# Editing a minibinder against a Flavobacteriales cytosolic protein

## The starting design

The starting design was a 69-residue minibinder with three helices, the second of which lay along the target, a cytosolic protein from Flavobacteriales. All structures and binding outcomes described here were predicted by computer, and none was measured.

Target sequence: MGLFSNFLKGSEENKNSVEVQWVLLTEKSQIEEIILKSTTKPALIFKHSTRCGVSRMALKNFERGFDIAKTDLTLYFLDILKYRELSNEISDKFGVHHQSPQILLIKNKSVIYHDSHYQISIETVKGALLK

Starting binder sequence: SPYAEAAELSQEDFQDNFESIRIMHRKIRKGQAAGENLDAYGITEDYQREILDQLRAHDQEYRRRKAAQ

Here is the predicted structure of the unmutated complex.
Amino acid sequence: MGLFSNFLKGSEENKNSVEVQWVLLTEKSQIEEIILKSTTKPALIFKHSTRCGVSRMALKNFERGFDIAKTDLTLYFLDILKYRELSNEISDKFGVHHQSPQILLIKNKSVIYHDSHYQISIETVKGALLK
Amino acid sequence: SPYAEAAELSQEDFQDNFESIRIMHRKIRKGQAAGENLDAYGITEDYQREILDQLRAHDQEYRRRKAAQ
Repeated sequence: MGLFSNFLKGSEENKNSVEVQWVLLTEKSQIEEIILKSTTKPALIFKHSTRCGVSRMALKNFERGFDIAKTDLTLYFLDILKYRELSNEISDKFGVHHQSPQILLIKNKSVIYHDSHYQISIETVKGALLK
Repeated sequence: SPYAEAAELSQEDFQDNFESIRIMHRKIRKGQAAGENLDAYGITEDYQREILDQLRAHDQEYRRRKAAQ
């Protein structure tokens, strides 16, 4: 009986994959929520231009390589074409010059890592989270 | 197509996209000159080709918008 159960558990684990769960950033009040919640759980904001091939490729690469548990990081998605005012407020509030695509990693109310374009790195995000 | 996408953008969104594409292209050239391993960032030949296609499309659209001023 136990051998049969162990076999089934092994098959289920092989089918699991990390799915990227995006929280859509669409309102100003969410920026304050991100800052406050970052004291208990880090947040990453991904600035994306939906009509830019560079940004689409960067998003695909990020999602393909993403392997951080959702209990360790909250992911926010910002459509900068639709919500340009939010992108500007993030740049002003954190003092990070706007670029697209761009990520900002926020922990304890401050940006502990940001990068853009091909330099966006999940490995660097993981390293920054350990510090 | 990258040409149709570029043509449909507002002036502000077009300028942002075009700047991002130019910056990305320059960063790739700089990394190549510095001997960076671009494959480690997922920058394949196909990806570089897509960036060049986007650059050409936005450059053409820039010239079209300039001529219409």

At one end of helix 2, binder E12, D13 and D16 formed salt bridges with target R84. In the middle, binder N17 hydrogen-bonded to target S49 and the R51 backbone, and binder S20 to the backbone of target S100. Farther along, binder I23, M24 and K27 covered a patch formed by target V54, H117 and Y118.

Helix 1 paired glutamates with target R51 and R56. The loop after helix 2 gathered around target Y118, and helix 3 rested against target G53, V54 and M57. Each trial was compared with the best design so far, called the baseline.

## Trial 1: Q54E

Q54E was expected to enhance affinity. In helix 3, the glutamine had rested against target G53, whereas the glutamate hydrogen-bonded to that residue's backbone. A carboxylate is a good hydrogen-bond acceptor, and its charge may also have suited nearby target R56. The edit was carried forward into the baseline.

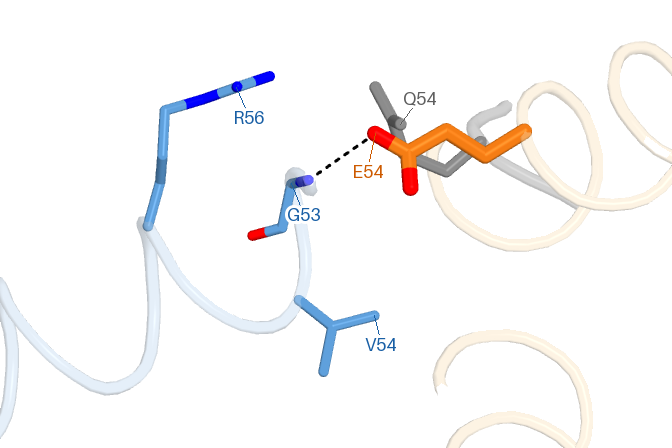
Binder Q54E, with the old side chain in gray, the new one in orange, and target G53, V54 and R56 in blue. In every panel, a dashed line is a polar contact in that particular model; a bond that most other predictions lack is treated as absent in the text.

## Trial 2: M24T

Predicted affinity was far lower with M24T. From helix 2, methionine had reached target V54, H117 and Y118, but threonine touched only V54. Its short, branched side chain probably could not fill the space that the long, flexible methionine had occupied.

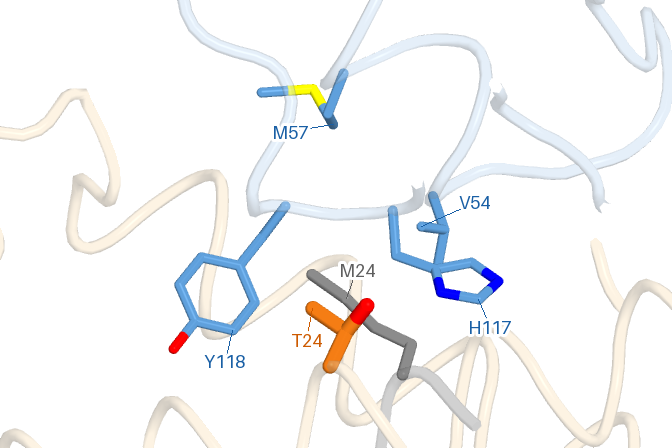
Binder M24T with target V54, M57, H117 and Y118.

## Trial 3: K27P

K27P scored far below the baseline. The lysine had lain against target H117, Y118 and Q119, hydrogen-bonding to Q119 and making a backbone hydrogen bond with Y118. Proline kept only the packing against target Y118, and the binder shifted. Proline lacks the backbone NH that a helix uses, so it may have distorted helix 2 as well.

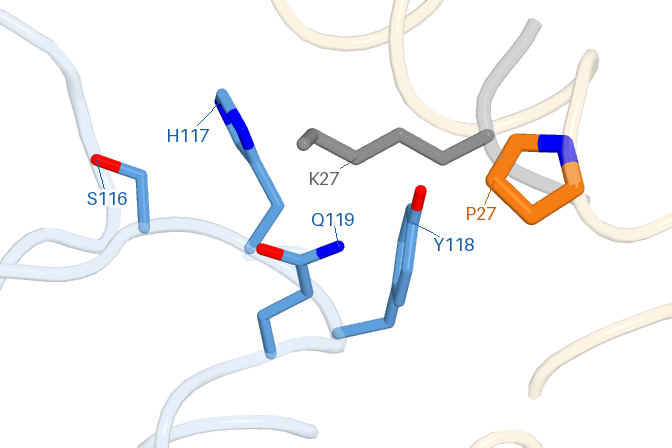
Binder K27P with target S116, H117, Y118 and Q119.

## Trial 4: L38I

L38I left predicted affinity essentially unchanged and was not kept. The loop leucine had leaned on target Y118, which isoleucine only grazed. Binder I28 gained contact with the same ring, perhaps making up the difference.

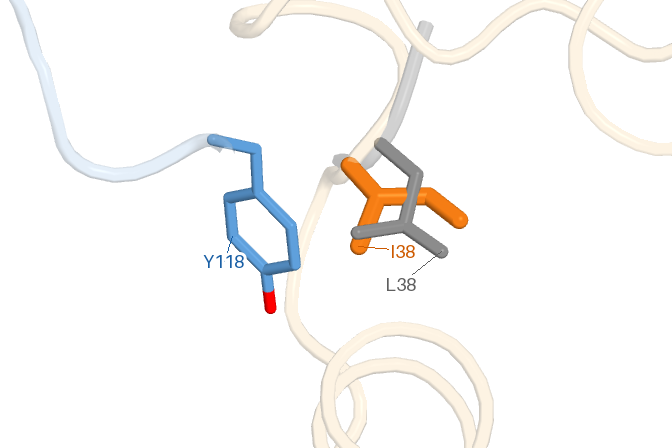
Binder L38I beside target Y118.

## Trial 5: E12Q

E12Q was expected to hurt binding. Both side chains sat against target R84 from the start of helix 2, but binder D16 lost its packing there and its hydrogen bond to target H98. Glutamine keeps glutamate's shape without its charge, so weaker attraction to the arginine was a plausible cause.

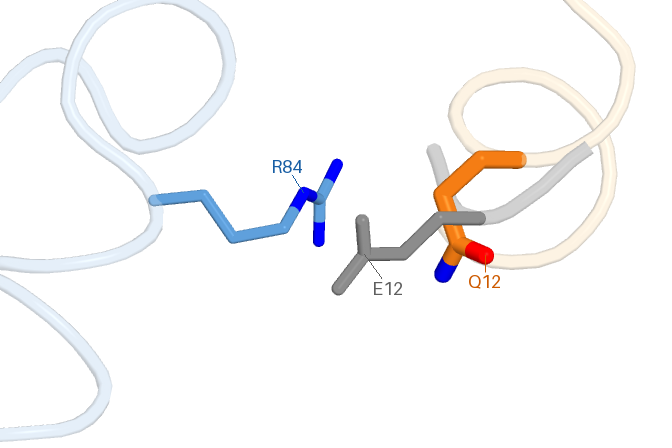
Binder E12Q beside target R84.

## Trial 6: D13G

D13G lowered predicted affinity. The aspartate had contacted target L81 and formed a salt bridge with target R84. Glycine lost the bridge and scarcely reached the leucine, and its flexibility may also have loosened helix 2.

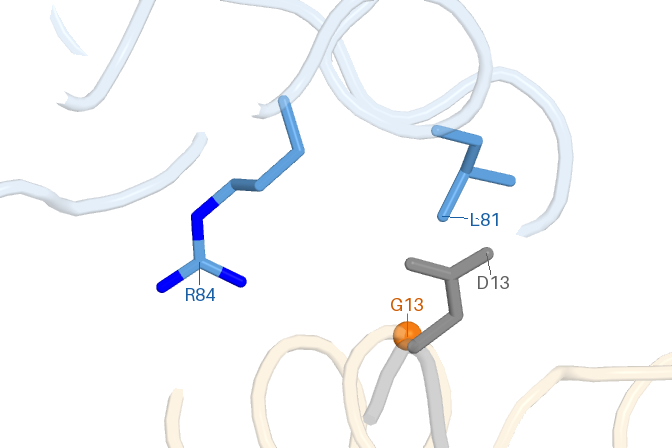
Binder D13G with target L81 and R84.

## Trial 7: I23S

I23S scored below the baseline. Isoleucine on helix 2 had given target H117 a nonpolar surface to rest against, while the small, polar serine hardly met it. Binder K27 gained hydrogen bonds to target S116 and H117, but these apparently did not offset the loss.

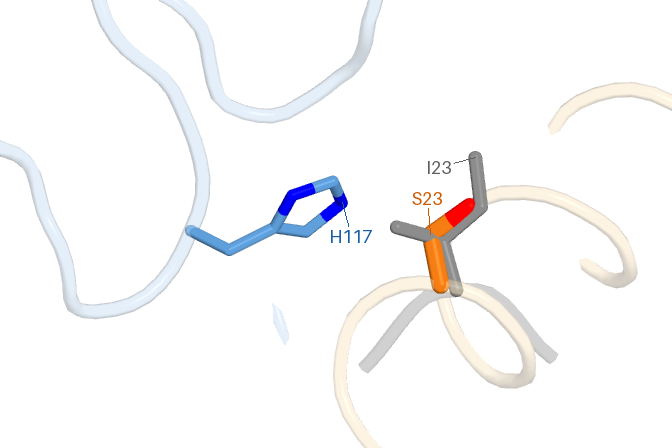
Binder I23S beside target H117.

## Trial 8: I43M

I43M was expected to reduce affinity. In the loop before helix 3, methionine contacted target Y118 just as isoleucine had, and nothing was lost elsewhere. The contacts did not explain the decline.

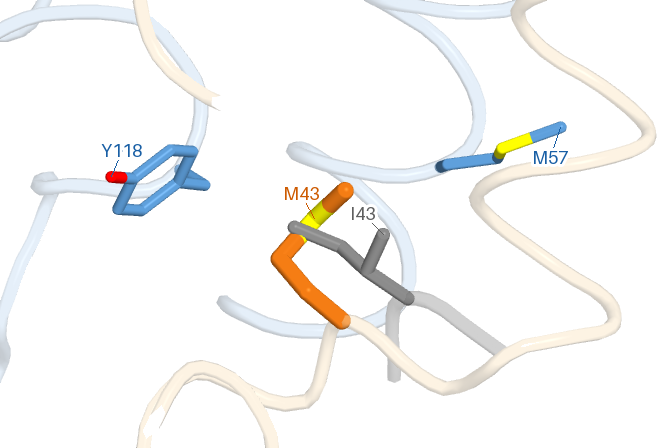
Binder I43M with target M57 and Y118.

## Trial 9: M24R

With M24R, predicted affinity fell steeply. Arginine kept methionine's contacts with target V54 and H117, reached P101, and hydrogen-bonded to the backbone of S116 and H117. However, it lost target Y118, and binder S20 lost its hydrogen bonding to target H117. Placing a charge in this largely nonpolar patch probably cost more than the new bonds returned. Together with M24T, this suggested that the position needed both reach and nonpolar character.

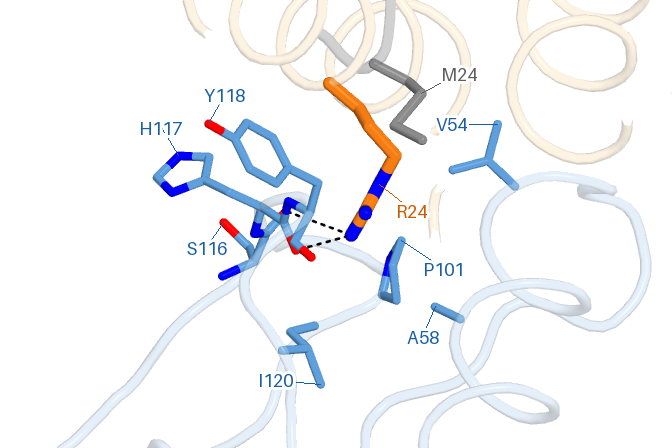
Binder M24R among target residues including V54, P101, S116, H117 and Y118.

## Trial 10: D13Y

D13Y was expected to hurt binding greatly. Tyrosine still touched target L81 and added a hydrogen bond to the backbone of target R51, but the salt bridge to target R84 disappeared. Glycine had also removed that bridge, which pointed to the charge as important. The ring's bulk may have added a further penalty.

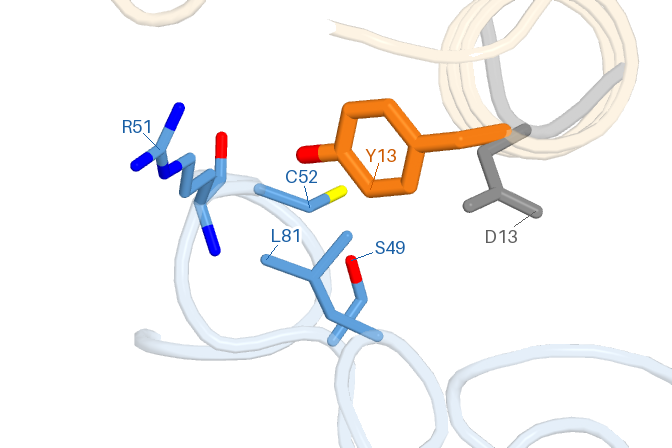
Binder D13Y with target S49, R51, C52 and L81, the old binder laid onto the new pose.

## Trial 11: D16Y

Predicted affinity was lower for D16Y. On helix 2, tyrosine retained a hydrogen bond to target H98 and settled against target I80, L81 and H98, but gave up the salt bridge to R84. Binder E54 also lost its bond to target G53. The added packing seemed a poor exchange for these polar interactions.

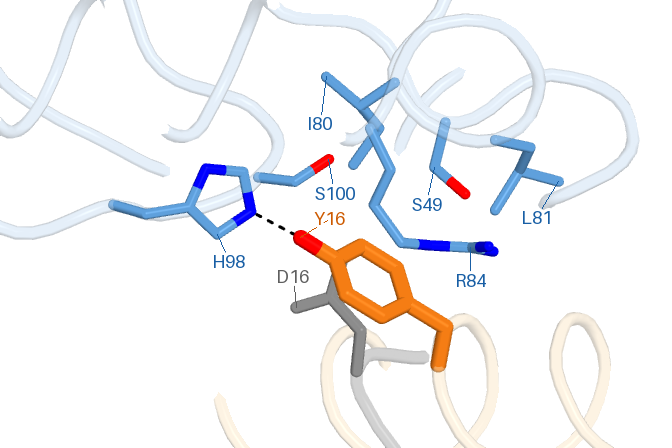
Binder D16Y with target residues including I80, L81, R84 and H98.

## Trial 12: I43E

I43E scored above the baseline. Isoleucine had touched target Y118, whereas glutamate had no lasting contact with the target. Elsewhere, binder E19 gained a hydrogen bond to target Q99, and binder I23 reached target Y118. Binder S20 exchanged backbone hydrogen bonds with target S100 and H117 for contact with target V54.

The benefit may therefore have been indirect, through a small resettling of helix 2, though the contacts left the cause open. The baseline now carried Q54E/I43E.

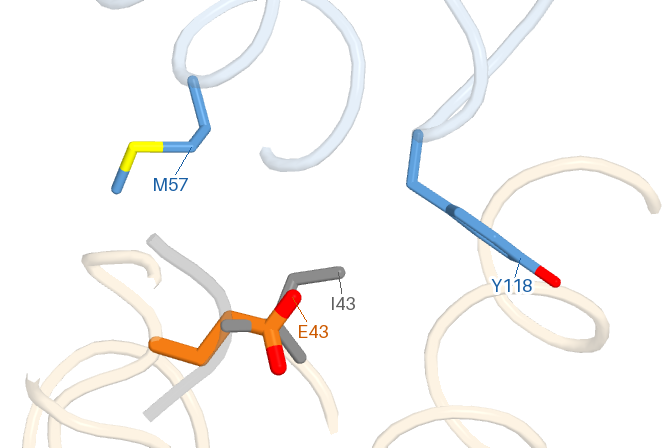
Binder I43E with target M57 and Y118.

## Trial 13: S20Y

S20Y was expected to reduce affinity sharply. Serine had fitted against target V54 in the middle of helix 2. The variant could not be placed reliably on the target, so its contacts were unknown, but the ring was probably too large for this central site.

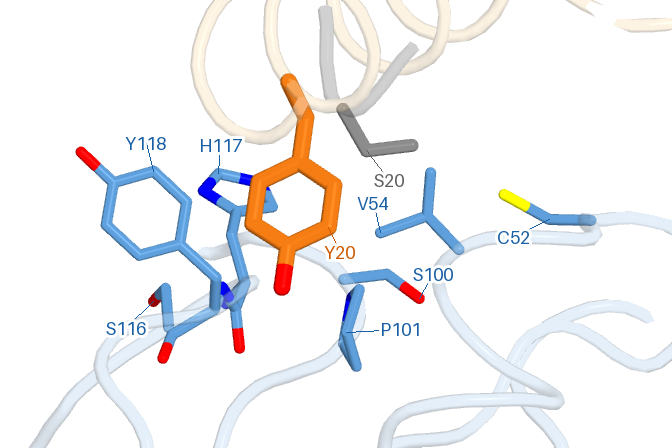
Binder S20Y laid onto the earlier design's pose, near target residues including C52, V54, S100, P101 and H117.

## Trial 14: K30R

K30R scored about level with the baseline and was not adopted. The lysine, late in helix 2, had no persistent target contact, and arginine only brushed target Y118. Exchanging positive side chains at the rim of the interface appeared to matter little.

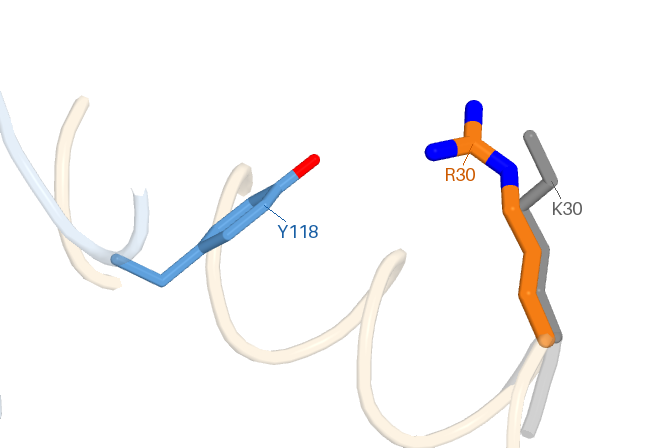
Binder K30R beside target Y118.

## Trial 15: Y47F

Predicted affinity was much lower with Y47F. The tyrosine in helix 3 had rested on target M57, and removing just its hydroxyl left no dependable bound arrangement. Binder Y47 had hydrogen-bonded to the backbone of target V54 in the starting design, hinting at a polar role. That bond was absent from the baseline, however, so the contacts did not fully explain the loss.

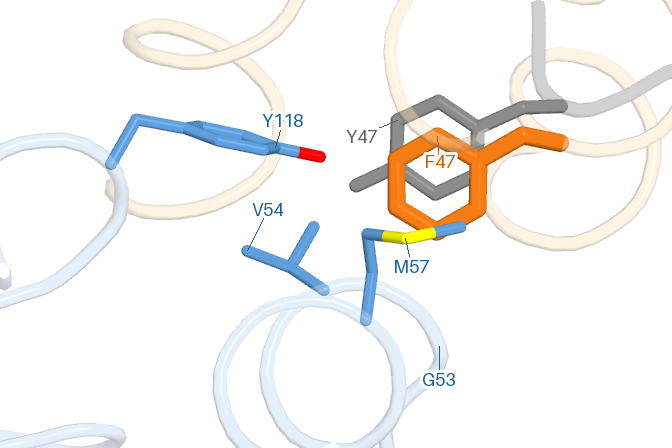
Binder Y47F with target G53, V54, M57 and Y118.

## Trial 16: S20F

S20F scored far below the baseline. Where serine had sat against target V54, phenylalanine yielded no trustworthy model of the complex. The aromatic ring fared badly with or without a hydroxyl, supporting the inference that there was too little room at this position.

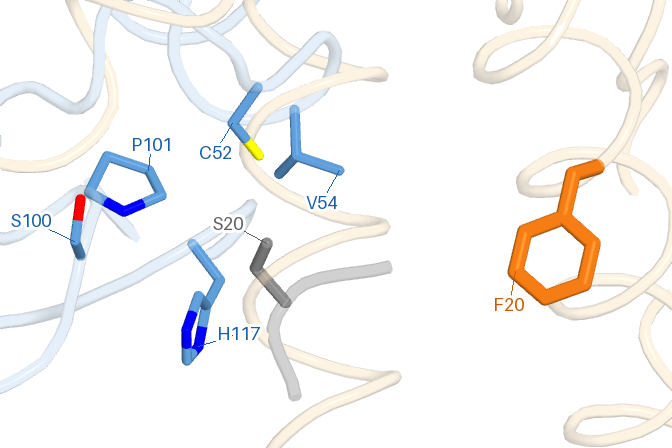
Binder S20F laid onto the earlier design's pose, near target C52, V54, S100, P101 and H117.

## The final design: Q54E/I43E

The best design carried Q54E/I43E. It scored far above the starting design, and its interface was predicted with confidence. Binder E54 kept its hydrogen bond to the backbone of target G53 and, along with binder E50, formed salt bridges with target R56.

Final binder sequence: SPYAEAAELSQEDFQDNFESIRIMHRKIRKGQAAGENLDAYGETEDYQREILDELRAHDQEYRRRKAAQ

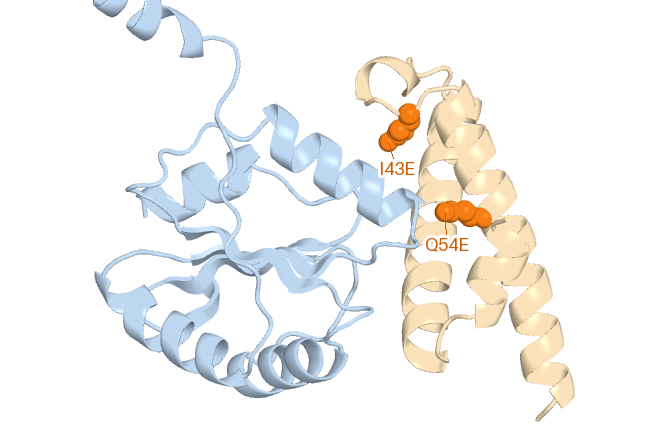
The final complex, with the target in pale blue, the binder in pale orange, and the side chains of Q54E/I43E as orange spheres.

## What this target wants from a binder

The predictions favored acidic side chains facing the target's arginines: binder E12, D13 and D16 near target R84, and binder E54 near target R56. They also favored a long nonpolar side chain at binder position 24 and a nonpolar one at 23, covering target V54, H117 and Y118. The small serine at binder position 20, lysine at 27 and tyrosine at 47 each outscored the replacements tried. Binder N17 made central hydrogen bonds in both the starting and final designs but was never varied.

At the rim, binder positions 30 and 38 tolerated conservative edits, and position 43 did better with glutamate than with isoleucine or methionine. The binder changes that the predictions most disfavored were aromatic bulk at 13 or 20, a short polar or positively charged residue at 24, proline at 27, and loss of the hydroxyl at 47.